# Side-chain changes in a nanobody against an HSR domain-containing protein

The target, an HSR domain-containing protein from *Peromyscus maniculatus bairdii*: FELLTKARMFKHFHENKVEIASAITKPFPFLMSLQDRGFISEQKFQVSEENELSPDSKPVVYDILSDLQKKFSLPLLQVIFSTTHLKAYPDLKETMRSFLDGNYSSHLSCCPVVPQPLGPK

The starting nanobody, numbered sequentially along its chain: QVQLQESGGGLVQAGESLRLSCAASGGDFLFYRMGWFRQAPGKEREFVASIFWNGITEYAMDFVKGRFTISRDNSKNTLYLQMNSLKPEDTAVYYCAAKEGFDASSRPEDYDYWGQGTQVTVSS

All structures here are models, and their effects on binding are computed, not measured.

## 1. D110Y

In the starting design, the first baseline, D110 of CDR3 only grazes target T83. The D110Y mutant is predicted to be a far weaker binder. It has no reliable pose, which so marginal a contact does not explain.

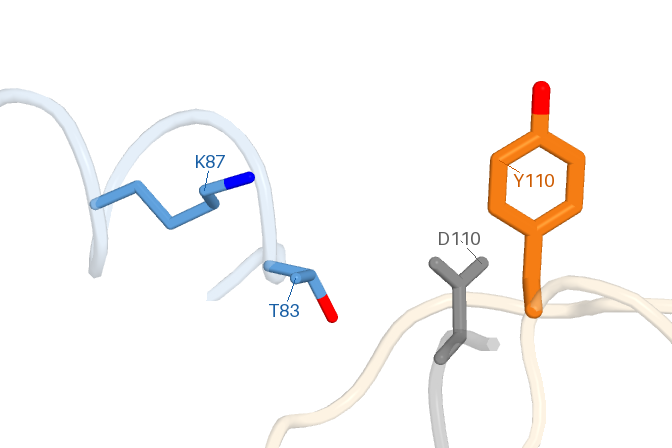
D110Y near target T83 and K87, with the old side chain gray, the new one orange and target residues blue. These views use one predicted model apiece and draw its polar contacts as dashes; the description keeps to bonds found in a majority of the models.

## 2. N54G and F102L

N54 in CDR2 brushes target L74. F102 in CDR3 lies against target L77, Q78, F81, M96 and L100, with a backbone-to-backbone hydrogen bond to F81. Together, N54G and F102L boost predicted binding and become the baseline.

The nanobody shifts, and G54 skims target F1. L102 keeps the backbone bond and the packing on target Q78, F81 and M96, and adds a backbone hydrogen bond to Q78. Leucine may fit this largely hydrophobic patch better, though either change could be responsible.

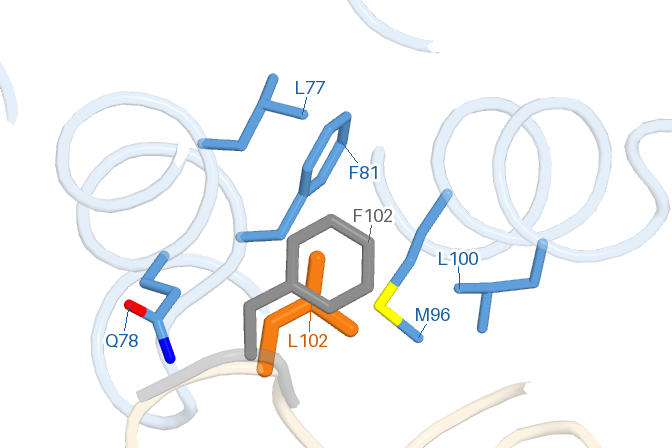
F102L among target L77, Q78, F81, M96 and L100.

## 3. G101T, L102T and D103Y

In CDR3, G101 lightly touches target F81, S82, T83, L86 and M96, beside the newly introduced L102. D103 rests on target S82 and hydrogen-bonds to T83. Under G101T, L102T and D103Y, predicted affinity drops sharply. No credible pose emerges, perhaps because this closely fitted stretch cannot accept so much reshaping.

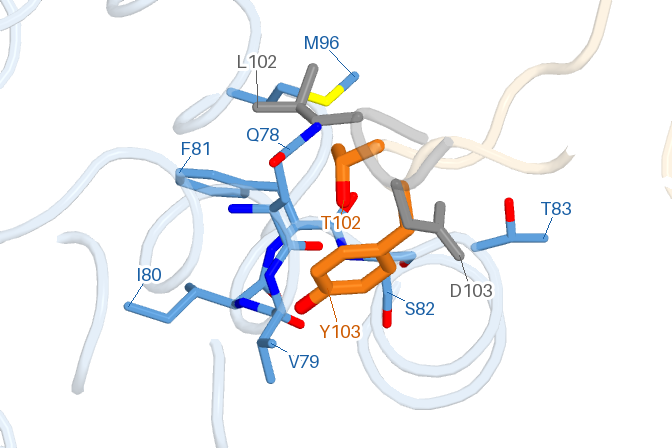
L102T and D103Y laid onto the earlier pose, near target Q78, F81, S82, T83 and M96.

## 4. L30G, I56L and T57A

L30 in CDR1 packs against target L100. In CDR2, I56 grazes target L74, and T57 has no stable contact. The mutant with L30G, I56L and T57A is expected to bind far more avidly, and it replaces the baseline.

In a shifted pose, L56 packs against target L74, P75 and Q78, G30 barely reaches target L100, and A57 stays free. Binder R33 gains a hydrogen bond to target Q78 as L102 loses its own, and binder W53 trades target T5 for F99. The fuller packing of L56 is a plausible cause, but it is not tested alone.

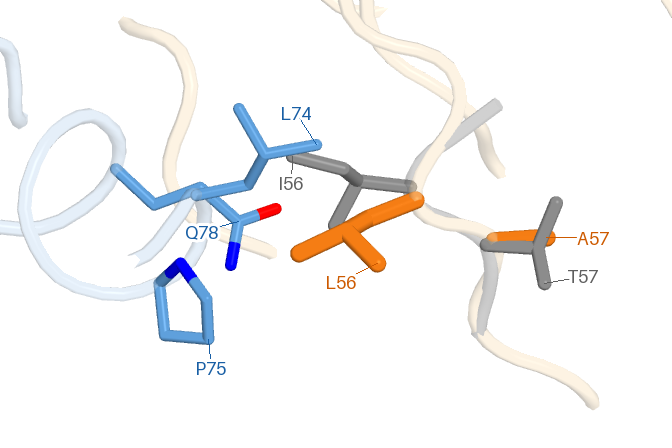
I56L and T57A near target L74, P75 and Q78, with the old binder laid onto the new pose.

## 5. D28P, F52Y and K99N

D28 in CDR1 forms a salt bridge with target R97, F52 in CDR2 packs against target Q78, and K99 in CDR3 hydrogen-bonds to target T83. The mutant combining D28P, F52Y and K99N is much the weaker binder in the model.

P28 loses contact, while Y52 and N99 only brush the former partners. The pose moves, taking binder W53 off target M9 and F99. Contacts gained elsewhere apparently cannot offset these losses.

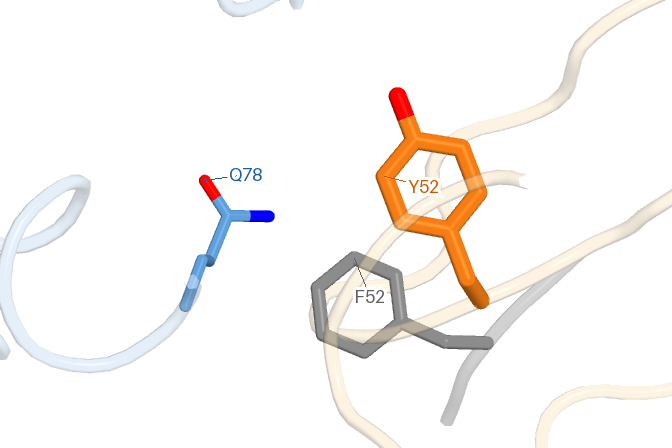
F52Y beside target Q78, with the old binder laid onto the new pose.

## 6. G101T and L102R

G101 skims target F81, S82, T83 and L86, while L102 packs against target Q78, F81 and M96. Swapped into the baseline, G101T and L102R severely impair predicted binding. The pose is undefined. Threonine may crowd the space that glycine leaves, or arginine may bring charge into a hydrophobic site.

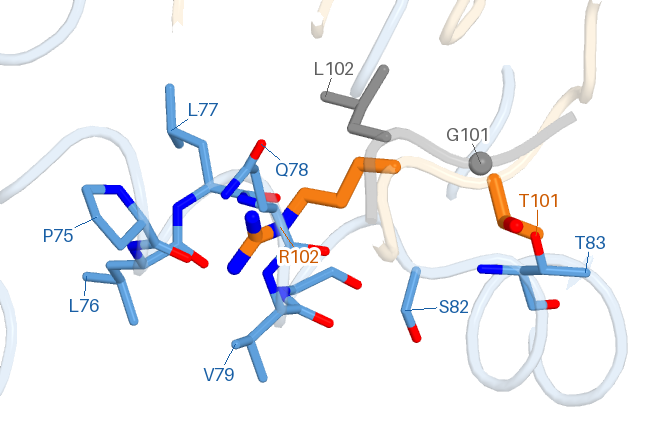
L102R and G101T laid onto the earlier pose, near target L77, Q78, S82 and T83.

## 7. F31L

F31 in CDR1 lies against target K93, M96 and R97. Under F31L, computed affinity goes up, and the change is carried forward.

L31 keeps the same partners, and the pose adjusts so that binder D28 also packs against target R97. The smaller hydrophobic side chain probably lets CDR1 settle more closely.

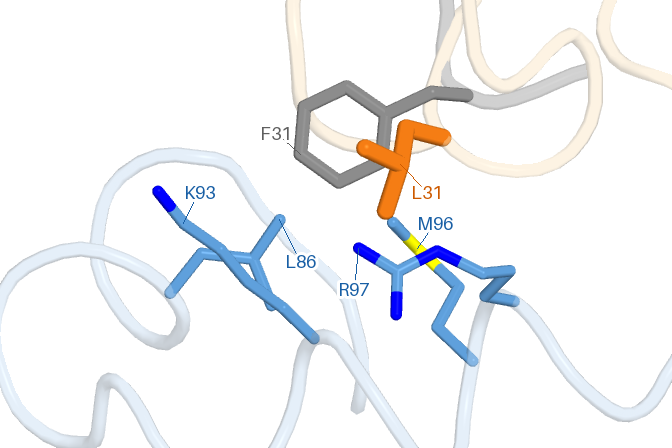
F31L among target L86, K93, M96 and R97.

## 8. F29L and L102K

F29 in CDR1 touches target L100, and L102 now packs against target L77, Q78, F81 and M96. The mutant with F29L and L102K is expected to bind far less avidly than the baseline.

L29 makes no stable contact. K102 keeps the backbone bond and the packing on target F81 and M96, but leaves L77 and Q78. The pose shifts, breaking binder D28's salt bridge. A charge at this hydrophobic site is a likely liability, although F29L may contribute.

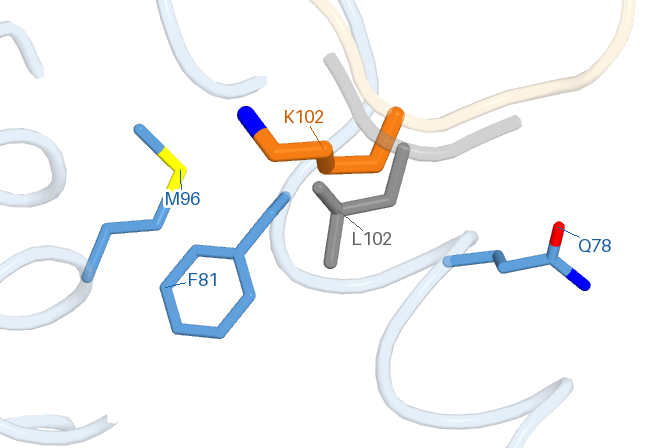
L102K near target Q78, F81 and M96, with the old binder laid onto the new pose.

## 9. D103V

D103 rests on target S82 and hydrogen-bonds to T83, including its backbone. The D103V mutant is predicted to be far weaker. No dependable pose remains, probably because valine's side chain cannot form those hydrogen bonds.

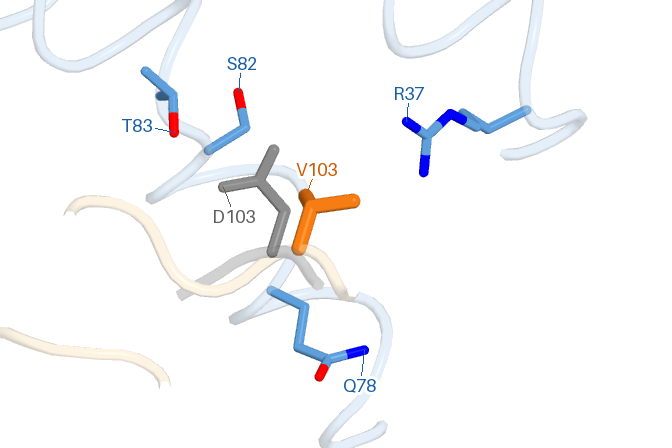
D103V near target R37, Q78, S82 and T83.

## 10. L102N

L102 covers the patch formed by target L77, Q78, F81 and M96. On its own, L102N greatly impairs modelled binding.

N102 keeps the backbone bond but packs only against target F81, and binder E100 loses a backbone hydrogen bond to target T83. Backbone pairing thus seems insufficient without a hydrophobic side chain to fill the patch.

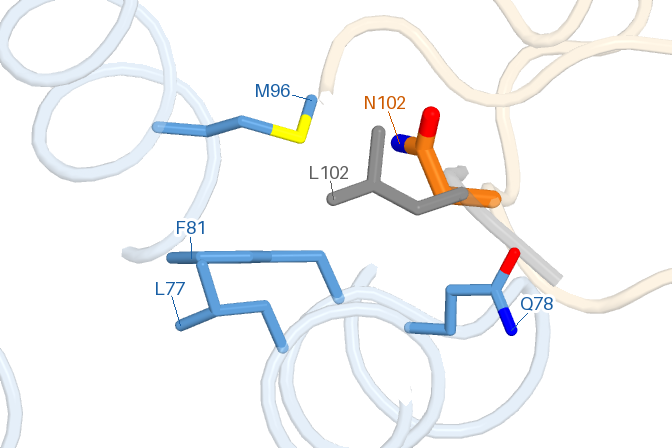
L102N among target L77, Q78, F81 and M96.

## 11. F29V, R33T and D103N

In CDR1, F29 touches target L100 and R33 hydrogen-bonds to target Q78, while D103 holds target S82 and T83. Under F29V, R33T and D103N, predicted affinity holds roughly steady, and the baseline is retained.

V29 and T33 lose their contacts, but binder L31 reaches target L100 and binder L102 regains its bond to Q78, perhaps compensating. N103 reproduces the aspartate's contacts, suggesting that hydrogen bonding matters more here than charge.

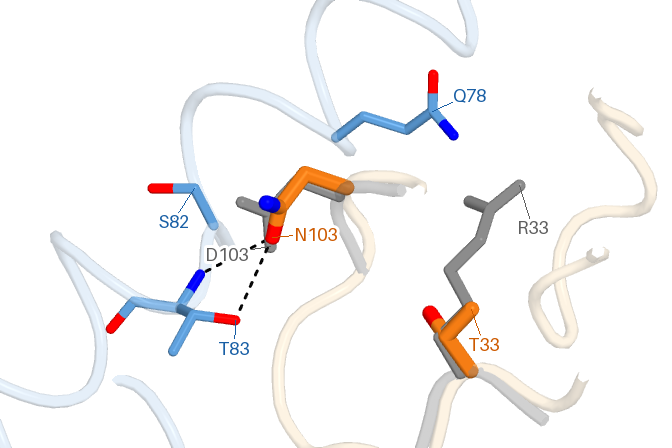
D103N and R33T near target Q78, S82 and T83.

## 12. D28Q, W53K and E100L

D28 pairs with target R97, and W53 in CDR2 packs against target M9, F99 and L100. E100 in CDR3 has a salt bridge to target K93 and a backbone hydrogen bond to T83. With D28Q, W53K and E100L, the binder is expected to be far less avid.

The pose shifts, both salt bridges vanish and K53 finds no stable partner. The leucine at binder position 100 keeps the backbone bond and packs against target L86. Lost charge pairing and lost aromatic packing could each account for the decline.

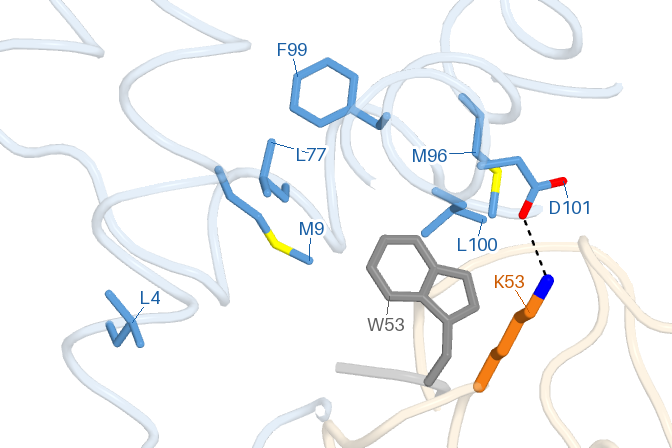
W53K near target M9, L77, M96, F99 and L100.

## 13. F52V

F52 packs against target Q78. The F52V mutant is a much weaker binder by prediction.

Valine appears too short to reach the target. As the pose moves, binder R33 loses its bond to target Q78 and binder L56 leaves target P75, so the phenylalanine may also help to position its neighbours.

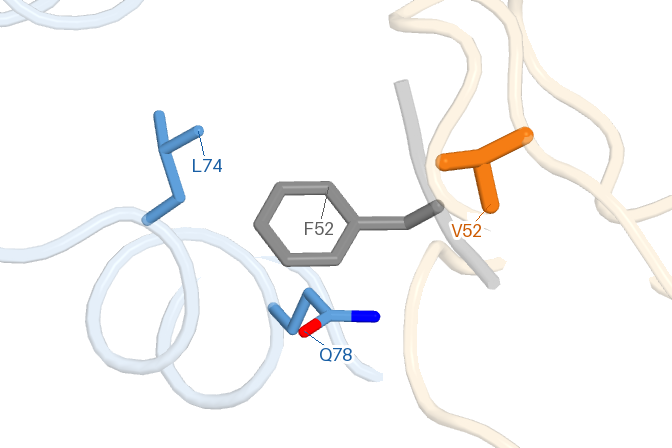
F52V near target L74 and Q78.

## 14. F52V and E100S

F52 contacts target Q78, while E100 bonds to target T83 and K93. In combination, F52V and E100S strongly impair computed binding.

V52 again loses contact, and S100 merely skims target T83 and L86 in a shifted pose. Because F52V alone is already damaging, the cost of losing the salt bridge remains unclear.

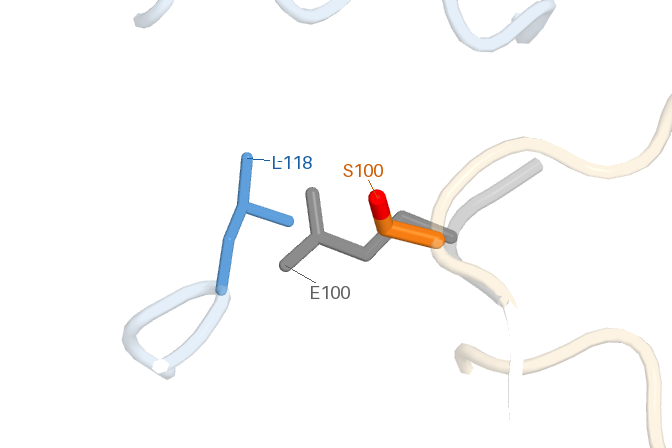
E100S with target L118, the old binder laid onto the new pose.

## 15. L31W, G54Y and L102P

L31 lies against target K93, M96 and R97, G54 grazes target M9 and L74, and L102 pairs with the target F81 backbone. Under L31W, G54Y and L102P, predicted affinity falls steeply. No convincing pose is found. Proline lacks a backbone NH to donate, and either new aromatic ring may crowd the interface.

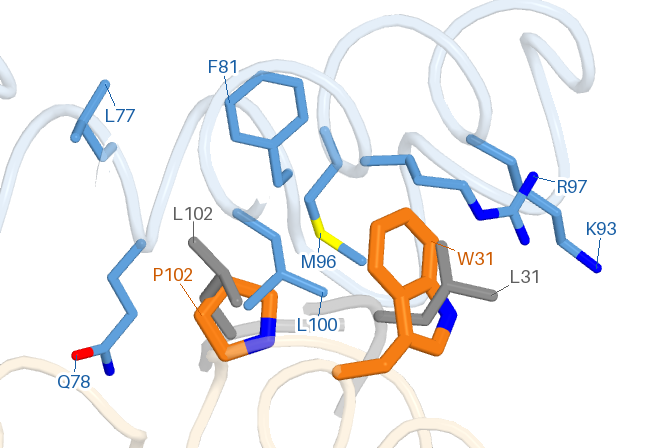
L102P and L31W near target L77, Q78, F81, K93, M96 and R97.

## 16. G54H

G54 sits lightly against target M9 and L74. The G54H mutant is expected to bind far less avidly than the baseline.

H54 only brushes target T5 and R8. The pose shifts, pulling binder L56 off target P75 and Q78 and binder L31 off target K93. A ring here probably disturbs the seating of CDR2.

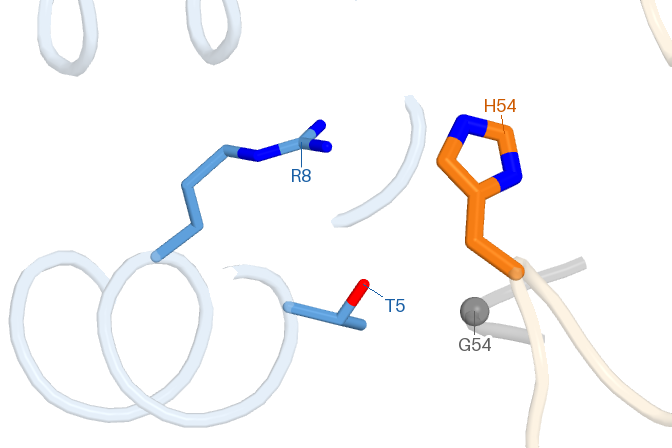
G54H near target T5 and R8, with the old binder laid onto the new pose.

## What the target asks of a binder

The best design is mutant 7, which carries L30G, F31L, N54G, I56L, T57A and F102L. Its modelled interface is confident, and it is predicted to bind far better than the starting nanobody.

Its sequence: QVQLQESGGGLVQAGESLRLSCAASGGDFGLYRMGWFRQAPGKEREFVASIFWGGLAEYAMDFVKGRFTISRDNSKNTLYLQMNSLKPEDTAVYYCAAKEGLDASSRPEDYDYWGQGTQVTVSS

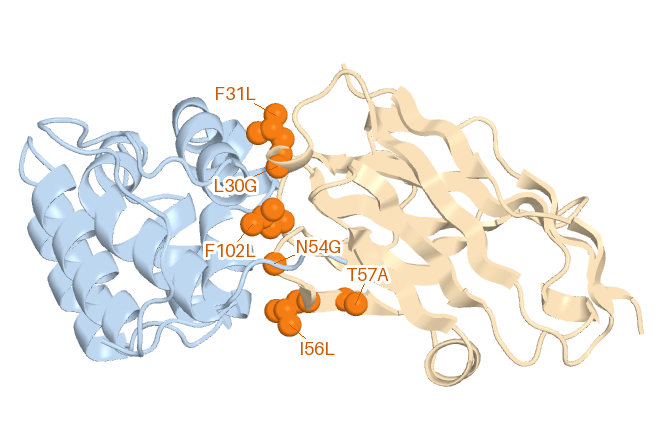
The final complex, with the target pale blue, the binder pale orange and side chains that differ from the start as orange spheres.

The predictions favor hydrophobic side chains of well-matched size against the target's helices. Binder position 102 suits leucine, which covers target L77, Q78, F81 and M96 while its backbone pairs with F81. Binder position 31 prefers leucine to phenylalanine, and position 52 prefers phenylalanine to valine. With less direct evidence, the models also support binder L56 against target L74, P75 and Q78, and binder W53 against target M9, F99 and L100.

Among polar contacts, they favor aspartate, or apparently asparagine, at binder position 103 to hydrogen-bond with target T83. Binder K99's bond to T83 and the salt bridges from binder D28 and E100 to target R97 and K93 seem worth keeping, though none is tested alone. Binder F29 and R33 appear more replaceable.

The predictions disfavor polar or charged side chains at binder position 102, valine at 103, bulk at 54 and tyrosine at 110. Glycine is the safer choice at 101, although it is replaced only alongside other changes.